How can a small protein hold a surface that mixes exposed hydrocarbon, scattered charges and open backbone? The target, a ParD family antitoxin from a type II toxin-antitoxin system of Cyanophyceae, offers two helical stretches with a short strand between them. Nonpolar side chains along the helices invite burial, but acidic and basic groups sit among them, and any polar group that a binder shields from water needs a new partner.

Target sequence: MDITLKPEQEQFIQEKLQSGKYQTANEVIVEAFRLLEERDKRYQEWLEETRQKVAIGLAELERGEGVDGEVVMAELRDMIHQVRENHA

Starting binder, 89 residues: GSSSFFFFPKSFAREILDRLKKLLFLLDEFDLDDDIEEKALDIDNSLNSAAKDAENDEELLEKLEEILQKFDEVSETARKKREERKRSR

The predicted pose of the binder on its target:
């Protein structure tokens, strides 16, 4: 696979080299790939955890273990109002 | 039973309230700037919109998990600003 860097991308790499953190453009690219891979891994972990939590929540609703949403929202607003009063 | 009305699973309600309490503690203790407070209020609006816009329970819970992640991101931002203020004293 061949890629062509745009001038802005080349400038970005040059700025990273001038920062002293990297010795070569290859090091900048390798680090960028590592960060992208780490972000993708964290997103997949979040998806798996979310599916588990959603399944638990759906089971709670099926058992009638729900809380009235308007009650929850009222408590949220009360807590926010208390903080706003303290900061006035 | 299947309620046609606006309900949160008790586990989600607990997590929402706990995260808001933590966020408000950070705001109150450290007098953080308006940007973080505005983000906390935006989260309240997002919760209300999710409850009104979701077409079924699964969609509602997915939206709630996204909002809970935003709580964590805002709290992390608040924590970093607290550390910056401690160092700049």
């Amino acid at each position: 696979m061949d890629i062509t860097l745009k001038p802005e991308q080349e400038q970005f790499i040059q700025e990273k080299l001038q920062s002293g953190k990297y010795q070569t453009a290859n090091e900048v690219i390798v680090e960028a790939f590592r960060l992208l891979e780490e972000r993708d891994k964290r997103y997949q972990e979040w998806l798996e955890e979310t599916r588990q939590k959603v399944a638990i929540g759906l089971a709670e609703l099926e058992r009638g273990e729900g809380v009235d949403g308007e009650v929850v929202m009222a408590e949220l607003r009360d807590m926010i109002h208390q903080v706003r009063e303290n900061h006035a | 039973g299947s309620s046609s009305f606006f309900f949160f699973p008790k586990s989600f309600a607990r997590e929402i309230l706990d995260r808001l309490k933590k966020l408000l503690f950070l705001l109150d203790e450290f007098d953080l700037d308006d940007d973080i407070e505005e983000k906390a209020l935006d989260i309240d609006n997002s919760l209300n919109s999710a409850a009104k816009d979701a077409e079924n329970d699964e969609e509602l819970l997915e939206k709630l998990e996204e909002i809970l992640q935003k709580f964590d991101e805002v709290s992390e931002t608040a924590r970093k600003k607290r550390e910056e203020r401690k160092r700049s004293r």

At the outset, the binder's short strand pairs with the target's, its first two helices lie against the target's C-terminal helix, and its third covers the stretch from target Trp46 to Leu61. All structures and binding outcomes here are computed estimates, and none has been measured. Each step makes substitutions in the binder and compares the result with the reference, the best design up to that point.

## Step 1: Positions 6, 12 and 19

What does F6R/F12A/R19Y do to the starting design?

Prediction: Binding is reduced, and the variant cannot be placed reliably on the target. In the reference, binder Phe6 rests on target Gly69 and Glu70, and Phe12 covers target Lys53 and Gly57. Glycines leave flat patches that suit aromatic rings, so losing both rings may outweigh any relief from moving binder Arg19's charge away from target Lys53. The starting design remains the reference.

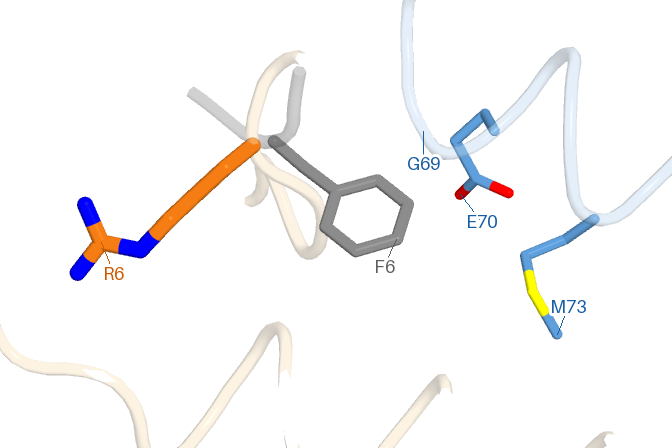
F6R beside target Gly69, Glu70 and Met73, with the old side chain gray, the new one orange and target residues blue. Only one of the repeated predictions is pictured each time, with dashes for its possible hydrogen bonds; the description keeps to bonds found in a majority of the models.

## Step 2: Positions 8, 13 and 16

How does the binder respond to F8I/A13I/I16V?

Prediction: Affinity is expected to fall sharply, with no dependable bound arrangement. Binder Phe8 normally hydrogen-bonds through its backbone to target Val67 and contacts Val72, Ala13 meets Val67, and Ile16 grazes target Leu76. All three replacements are nonpolar, which suggests a problem of shape, though the culprit is not isolated. None is kept.

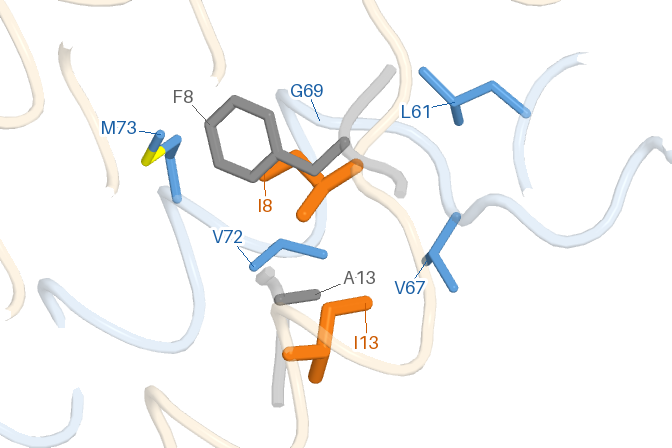
F8I and A13I near target Val67, Gly69 and Val72.

## Step 3: Positions 28, 31 and 58

What follows from D28E/D31G/E58V?

Prediction: These substitutions are predicted to diminish binding, and they leave the complex's geometry uncertain. In the reference, binder Asp31 hydrogen-bonds to target His87, Asp28 lies at the fringe of Asn86 and His87, and Glu58 leans on target Leu58. Glycine cannot supply Asp31's side-chain chemistry and may loosen its loop, but the other changes could also contribute. The reference stands.

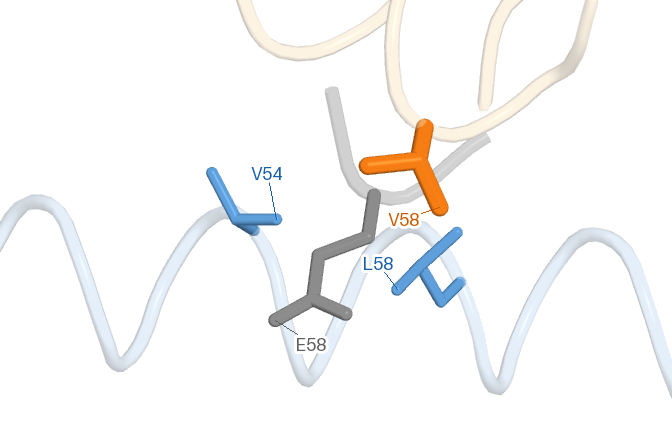
E58V with target Val54 and Leu58.

## Step 4: Position 44

What happens when D44Y exchanges an acid for an aromatic ring?

Prediction: The substitution is expected to enhance affinity. Binder Asp44 forms a salt bridge with target Arg77 but leaves the nonpolar residues nearby untouched. Tyr44 spreads across target Met73, Leu76, Arg77 and Ile80, and hydrogen-bonds to the arginine. Burying this hydrophobic patch probably repays the loss of the ion pair. The variant becomes the reference.

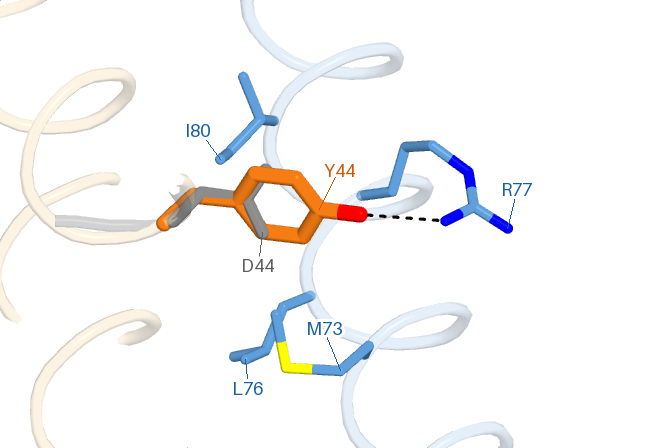
D44Y among target Met73, Leu76, Arg77 and Ile80.

## Step 5: Position 11

How does S11N, a swap between polar residues, fare?

Prediction: Binding is greatly reduced, and no trustworthy complex emerges. Binder Ser11, near the start of the first helix, hydrogen-bonds to target Glu60 through both backbone and side chain. Asparagine can also donate hydrogen bonds, but its longer, bulkier group probably cannot reproduce this close fit. Ser11 stays.

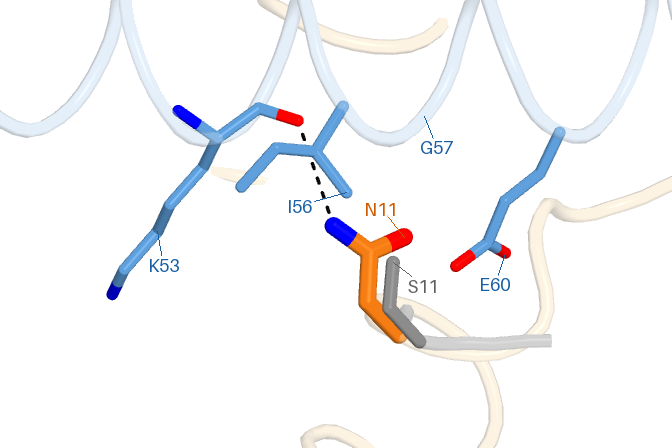
S11N beside target Lys53, Ile56, Gly57 and Glu60.

## Step 6: Positions 4, 61 and 62

What is the effect of S4D/L61S/E62G?

Prediction: A large loss of affinity is expected. Binder Leu61 covers target Val54, Gly57 and Leu58, whereas serine reaches only Val54. Gly62 gives up a faint contact with that valine, position 4 stays marginal to target Glu70, and binder Lys10 loses its backbone bond to target Glu65 while gaining contact with Val67. Uncovering the nonpolar patch is a likely cause, and glycine may also weaken the helix. The set is discarded.

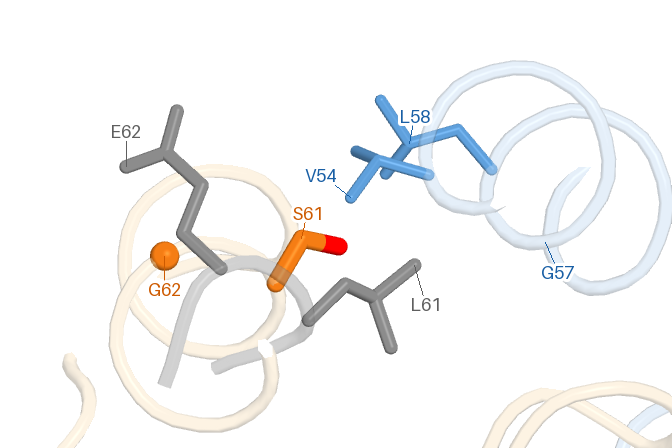
L61S and E62G opposite target Val54, Gly57 and Leu58.

## Step 7: Position 58

What does E58Y do on the binder's third helix?

Prediction: Binding is essentially unchanged. Binder Glu58 only brushes target Val54 and Leu58 in the current reference. Tyrosine settles against Val54, as does binder Phe12, yet the added contact brings no clear benefit, perhaps because it is peripheral. Glu58 is retained.

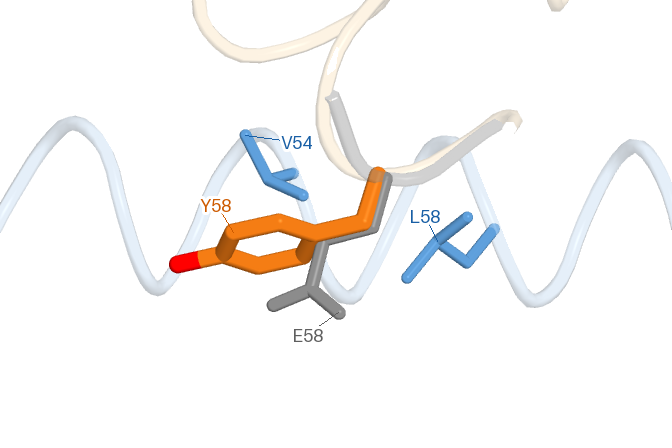
E58Y next to target Val54 and Leu58.

## Step 8: Positions 16, 28 and 62

What comes of shortening three side chains with I16A/D28A/E62D?

Prediction: The trio is predicted to diminish binding substantially. Binder Ile16 now sits against target Leu76, which alanine scarcely reaches, and Ala28 loses the hydrogen bond that Asp28 makes to target His87. Position 62 only skims target Val54 either way. A nonpolar gap, a missing polar partner or both could account for the loss. The reference is unaltered.

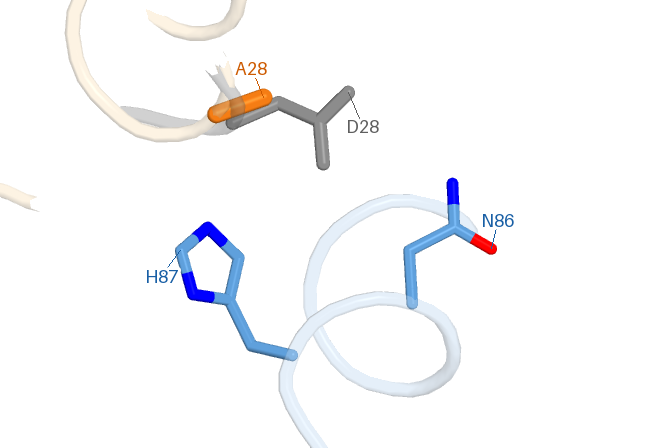
D28A near target Asn86 and His87.

## Step 9: Positions 16, 24 and 27

How does I16V/L24M/L27K compare with the reference?

Prediction: Affinity is expected to stay about level. Binder Val16 preserves the contact with target Leu76, so this substitution is unlikely to explain step 2 by itself. Met24 meets only target Val83, where Leu24 also meets Met79 and Ile80, but binder Ala40 picks up Ile80. Position 27 shifts from a glancing contact with target His87 to one with Val83. This face seems to tolerate modest repacking, but nothing is carried forward.

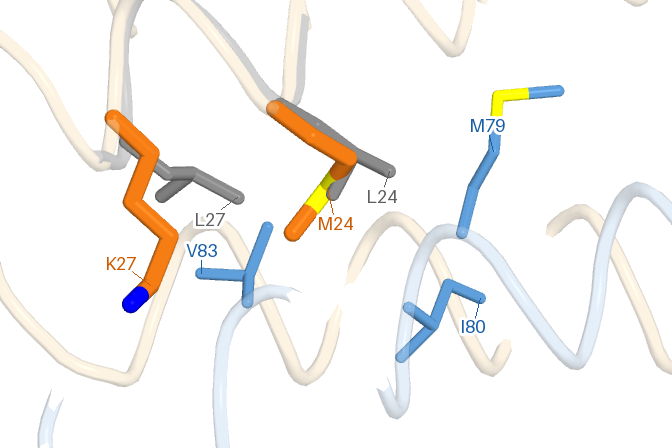
L24M and L27K along target Met79, Ile80 and Val83.

## Step 10: Position 58

What does E58D, the removal of one methylene group, do?

Prediction: Binding is strongly reduced. Binder Asp58 keeps the charge and lies against target Leu58, which Glu58 only grazes, so the contacts do not explain the drop. Aspartate favors helices less than glutamate or tyrosine does and holds its charge nearer the backbone, and either property might matter. Glu58 stays.

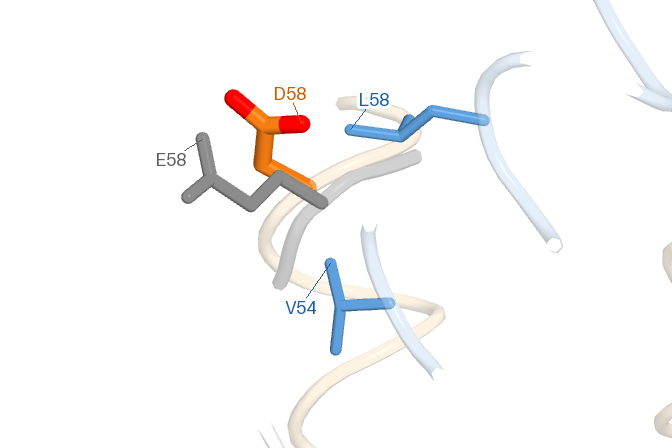
E58D facing target Val54 and Leu58.

## Step 11: Positions 6, 12 and 21

What results from F6W/F12N/K21L?

Prediction: Affinity is expected to drop steeply, and the binder's placement becomes unreliable. The substitutions enlarge the ring over target Gly69 and Glu70, put a polar amide where Phe12 covers target Lys53 and Gly57, and replace the lysine beside target Met79. As in step 1, binder Phe6 and Phe12 change together, so their roles cannot be separated. The set is dropped.

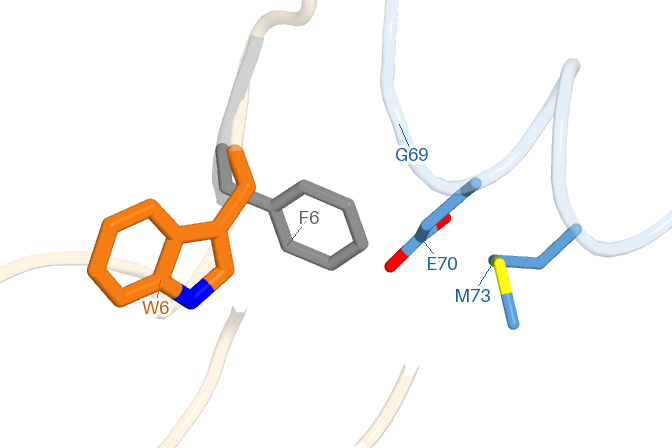
F6W by target Gly69, Glu70 and Met73.

## Step 12: Positions 7, 10 and 28

What does F7D/K10Y/D28E do to binding?

Prediction: The combination is predicted to boost binding. Binder Tyr10 gives up the lysine's salt bridge with target Glu65, but keeps the backbone bonds to Glu60 and Glu65 and extends over Gly66 and Val67. Binder Glu28 trades a hydrogen bond to target His87 for one to Asn86, while lying against Val83 and His87. Asp7 keeps the phenylalanine's contact with target Val67 but brings like charge near Asp68. Binder Phe5 also takes over from Phe6 against target Gly69.

Broader coverage may outweigh the electrostatic costs, although no substitution can take sole credit, and D28E also belongs to the unfavorable set in step 3. All three enter the reference.

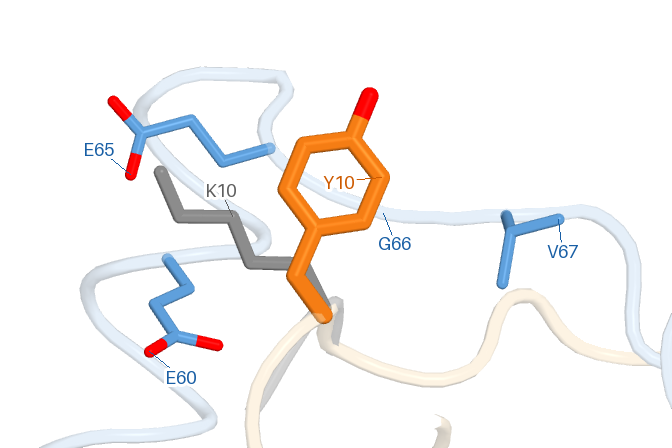
K10Y alongside target Glu60, Glu65, Gly66 and Val67.

## Step 13: Positions 13, 48 and 65

How does A13V/N48E/E65R affect the interface?

Prediction: Binding is improved. Binder Glu65 pairs with target Lys53, whereas Arg65 forms a salt bridge with target Glu49 and a hydrogen bond to Thr50, despite sitting near the positive Lys53. Binder Glu15 now lies against that lysine and may offset the repulsion. Val13 firms up alanine's light contact with target Val67, and position 48 remains marginal to target Met73. Binder Leu17 and Leu41 lose contacts with the C-terminal helix.

The new polar network and snugger valine are both plausible contributors. This variant becomes the reference.

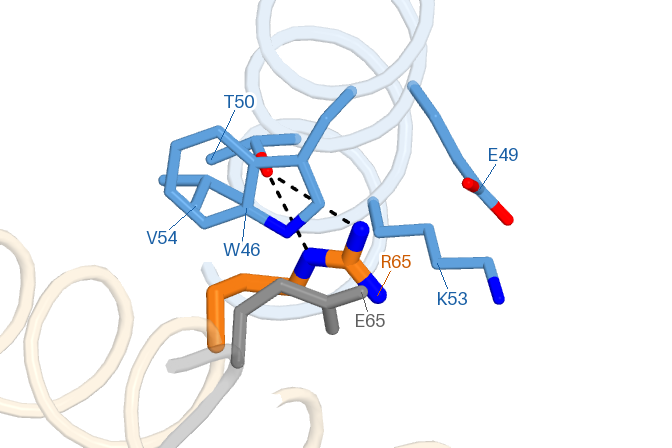
E65R amid target Trp46, Glu49, Thr50, Lys53 and Val54.

## Step 14: Position 41

What difference does L41V make?

Prediction: No appreciable change in affinity is expected. Binder Leu41 has no consistent target contact in this reference, and valine only just reaches target Arg84. Binder Glu28 slips off target Val83 without evident cost. Position 41 appears peripheral, and leucine is kept.

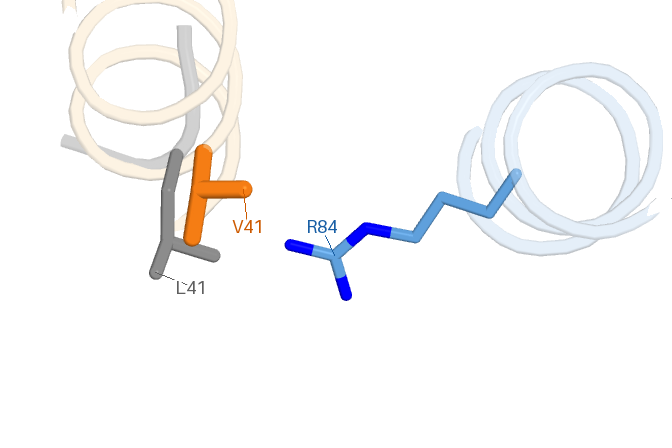
L41V near target Arg84.

## Step 15: Position 5

What happens when F5Y adds a hydroxyl group?

Prediction: Binding stays much the same. Either ring at binder position 5 covers target Gly69, Glu70 and Met73, and the hydroxyl gains no hydrogen bond to the target. Binder Glu48 makes closer contact with Met73, to little effect. The shared ring probably does the work, and Phe5 remains.

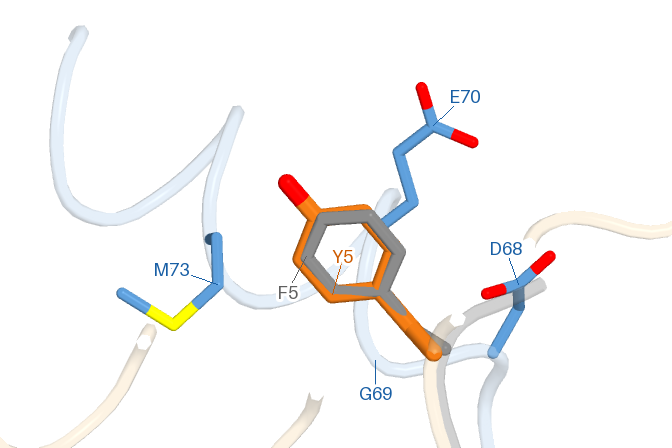
F5Y against target Asp68, Gly69, Glu70 and Met73.

## Step 16: Positions 6, 15 and 48

How does the design fare with F6L/E15R/E48A?

Prediction: These changes are predicted to diminish binding markedly. Binder Glu15 forms a salt bridge with target Lys53, and Arg15 turns that attraction into repulsion, with binder Arg65 already close by. Leu6 keeps the backbone bond to target Gly69, and position 48 stays at the edge of target Met73. Elsewhere, binder Val13 and Leu17 gain contacts while Tyr10 and Glu58 lose some. Crowded positive charge is the most evident explanation, though it is not tested alone. The reference holds.

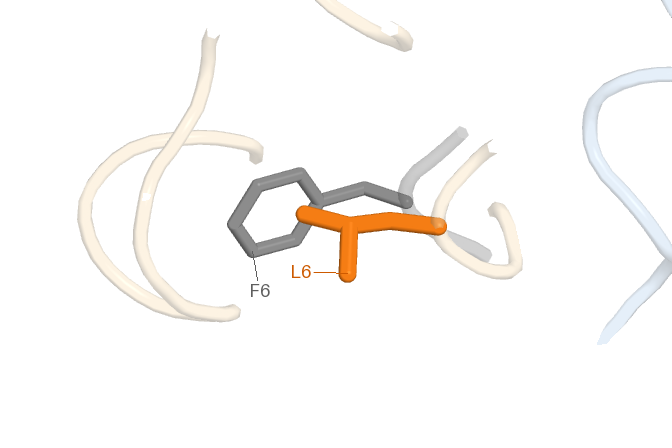
F6L, with no target residue close enough to be drawn.

## Step 17: Positions 5, 10 and 57

What is the outcome of F5Y/Y10P/D57E?

Prediction: Affinity is expected to be roughly unchanged. Binder Tyr5 matches phenylalanine's contacts, and Glu57, like Asp57, touches target Leu61. Pro10 still meets target Glu60 and Glu65 but loses tyrosine's backbone bonds to them and its reach over Gly66 and Val67. Proline often suits the start of a helix, and new contacts from binder Asp7 and Val13 may also compensate. These substitutions are not adopted.

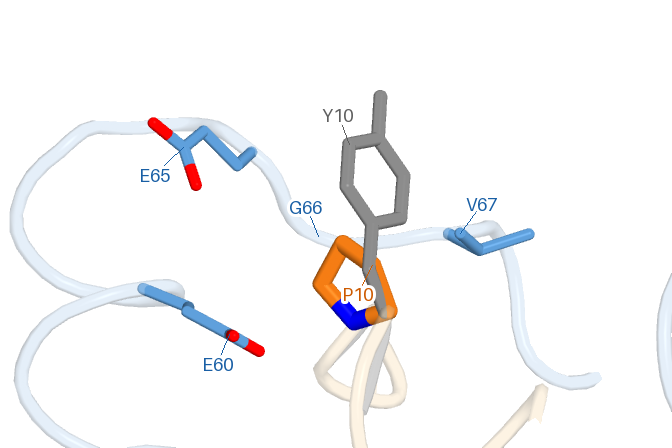
Y10P beside target Glu60, Glu65, Gly66 and Val67.

## Step 18: Positions 7, 48 and 57

What does exchanging three acids for valine in D7V/E48V/D57V do?

Prediction: Binding is much reduced. Binder Val7 removes the like-charge pairing with target Asp68 and adds contact with Leu61 and Gly66. Position 57 moves from target Leu61 to Leu58, while position 48 still only skims Met73. However, binder Phe5 loses target Gly69 and Met73, and Tyr10 loses its hold on target Glu65. Those losses may outweigh the local gains, and valine's low helix propensity could add to the cost. The reference is kept.

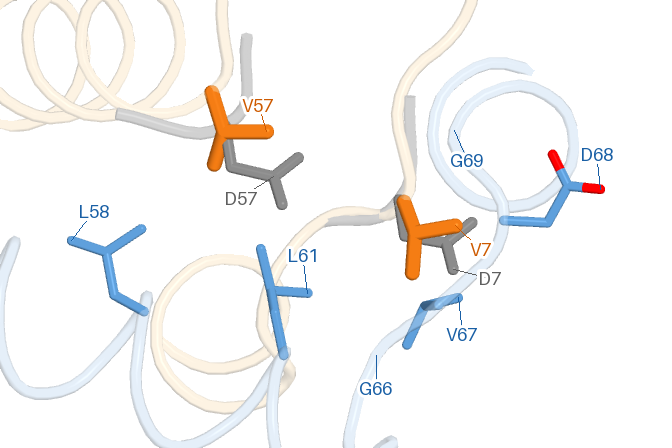
D7V and D57V near target Leu58, Leu61, Gly66, Val67 and Asp68.

## What the target wants

The best design is the one from step 13, carrying F7D/K10Y/A13V/D28E/D44Y/N48E/E65R. Its interface is modelled with confidence, and its predicted binding is far better than that of the starting design.

Final binder: GSSSFFDFPYSFVREILDRLKKLLFLLEEFDLDDDIEEKALDIYNSLESAAKDAENDEELLEKLREILQKFDEVSETARKKREERKRSR

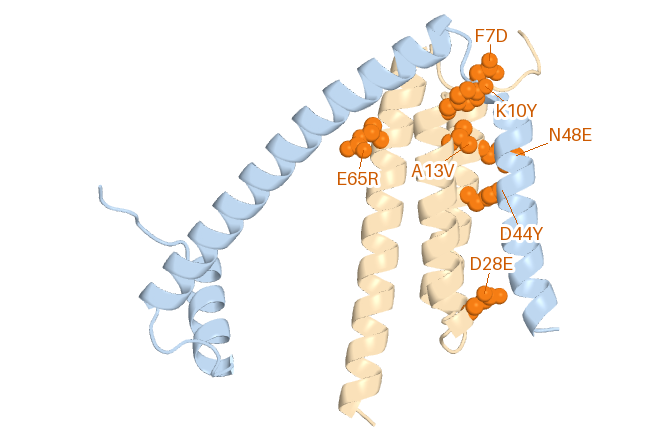
The final complex, with the target pale blue, the binder pale orange and side chains that differ from the start shown as orange spheres.

The predictions favor nonpolar coverage of both target helices. The clearest case is tyrosine at binder position 44, spanning target Met73, Leu76, Arg77 and Ile80. Binder Ile16, Leu20 and Leu24 extend that coverage, while Phe12 and Leu61 cover the patch around target Val54 and Gly57. In between, binder Phe6 and Phe8 supply backbone pairing, Tyr10 and Val13 meet target Val67, and either phenylalanine or tyrosine serves at position 5.

Polar positions appear to need the right length as well as the right charge. The favored arrangement has binder Ser11 at target Glu60, Glu15 at target Lys53, Arg65 at target Glu49 and Glu28 near target Asn86, although only the serine is tested by a single substitution.

The predictions argue most directly against asparagine at binder position 11 and aspartate at 58. Less certainly, because the evidence comes from combined changes, they disfavor shrinking positions 16 or 61 to alanine or serine, replacing Phe6, Phe8 or Phe12, adding more positive charge beside target Lys53, and exchanging several acids for valine at once.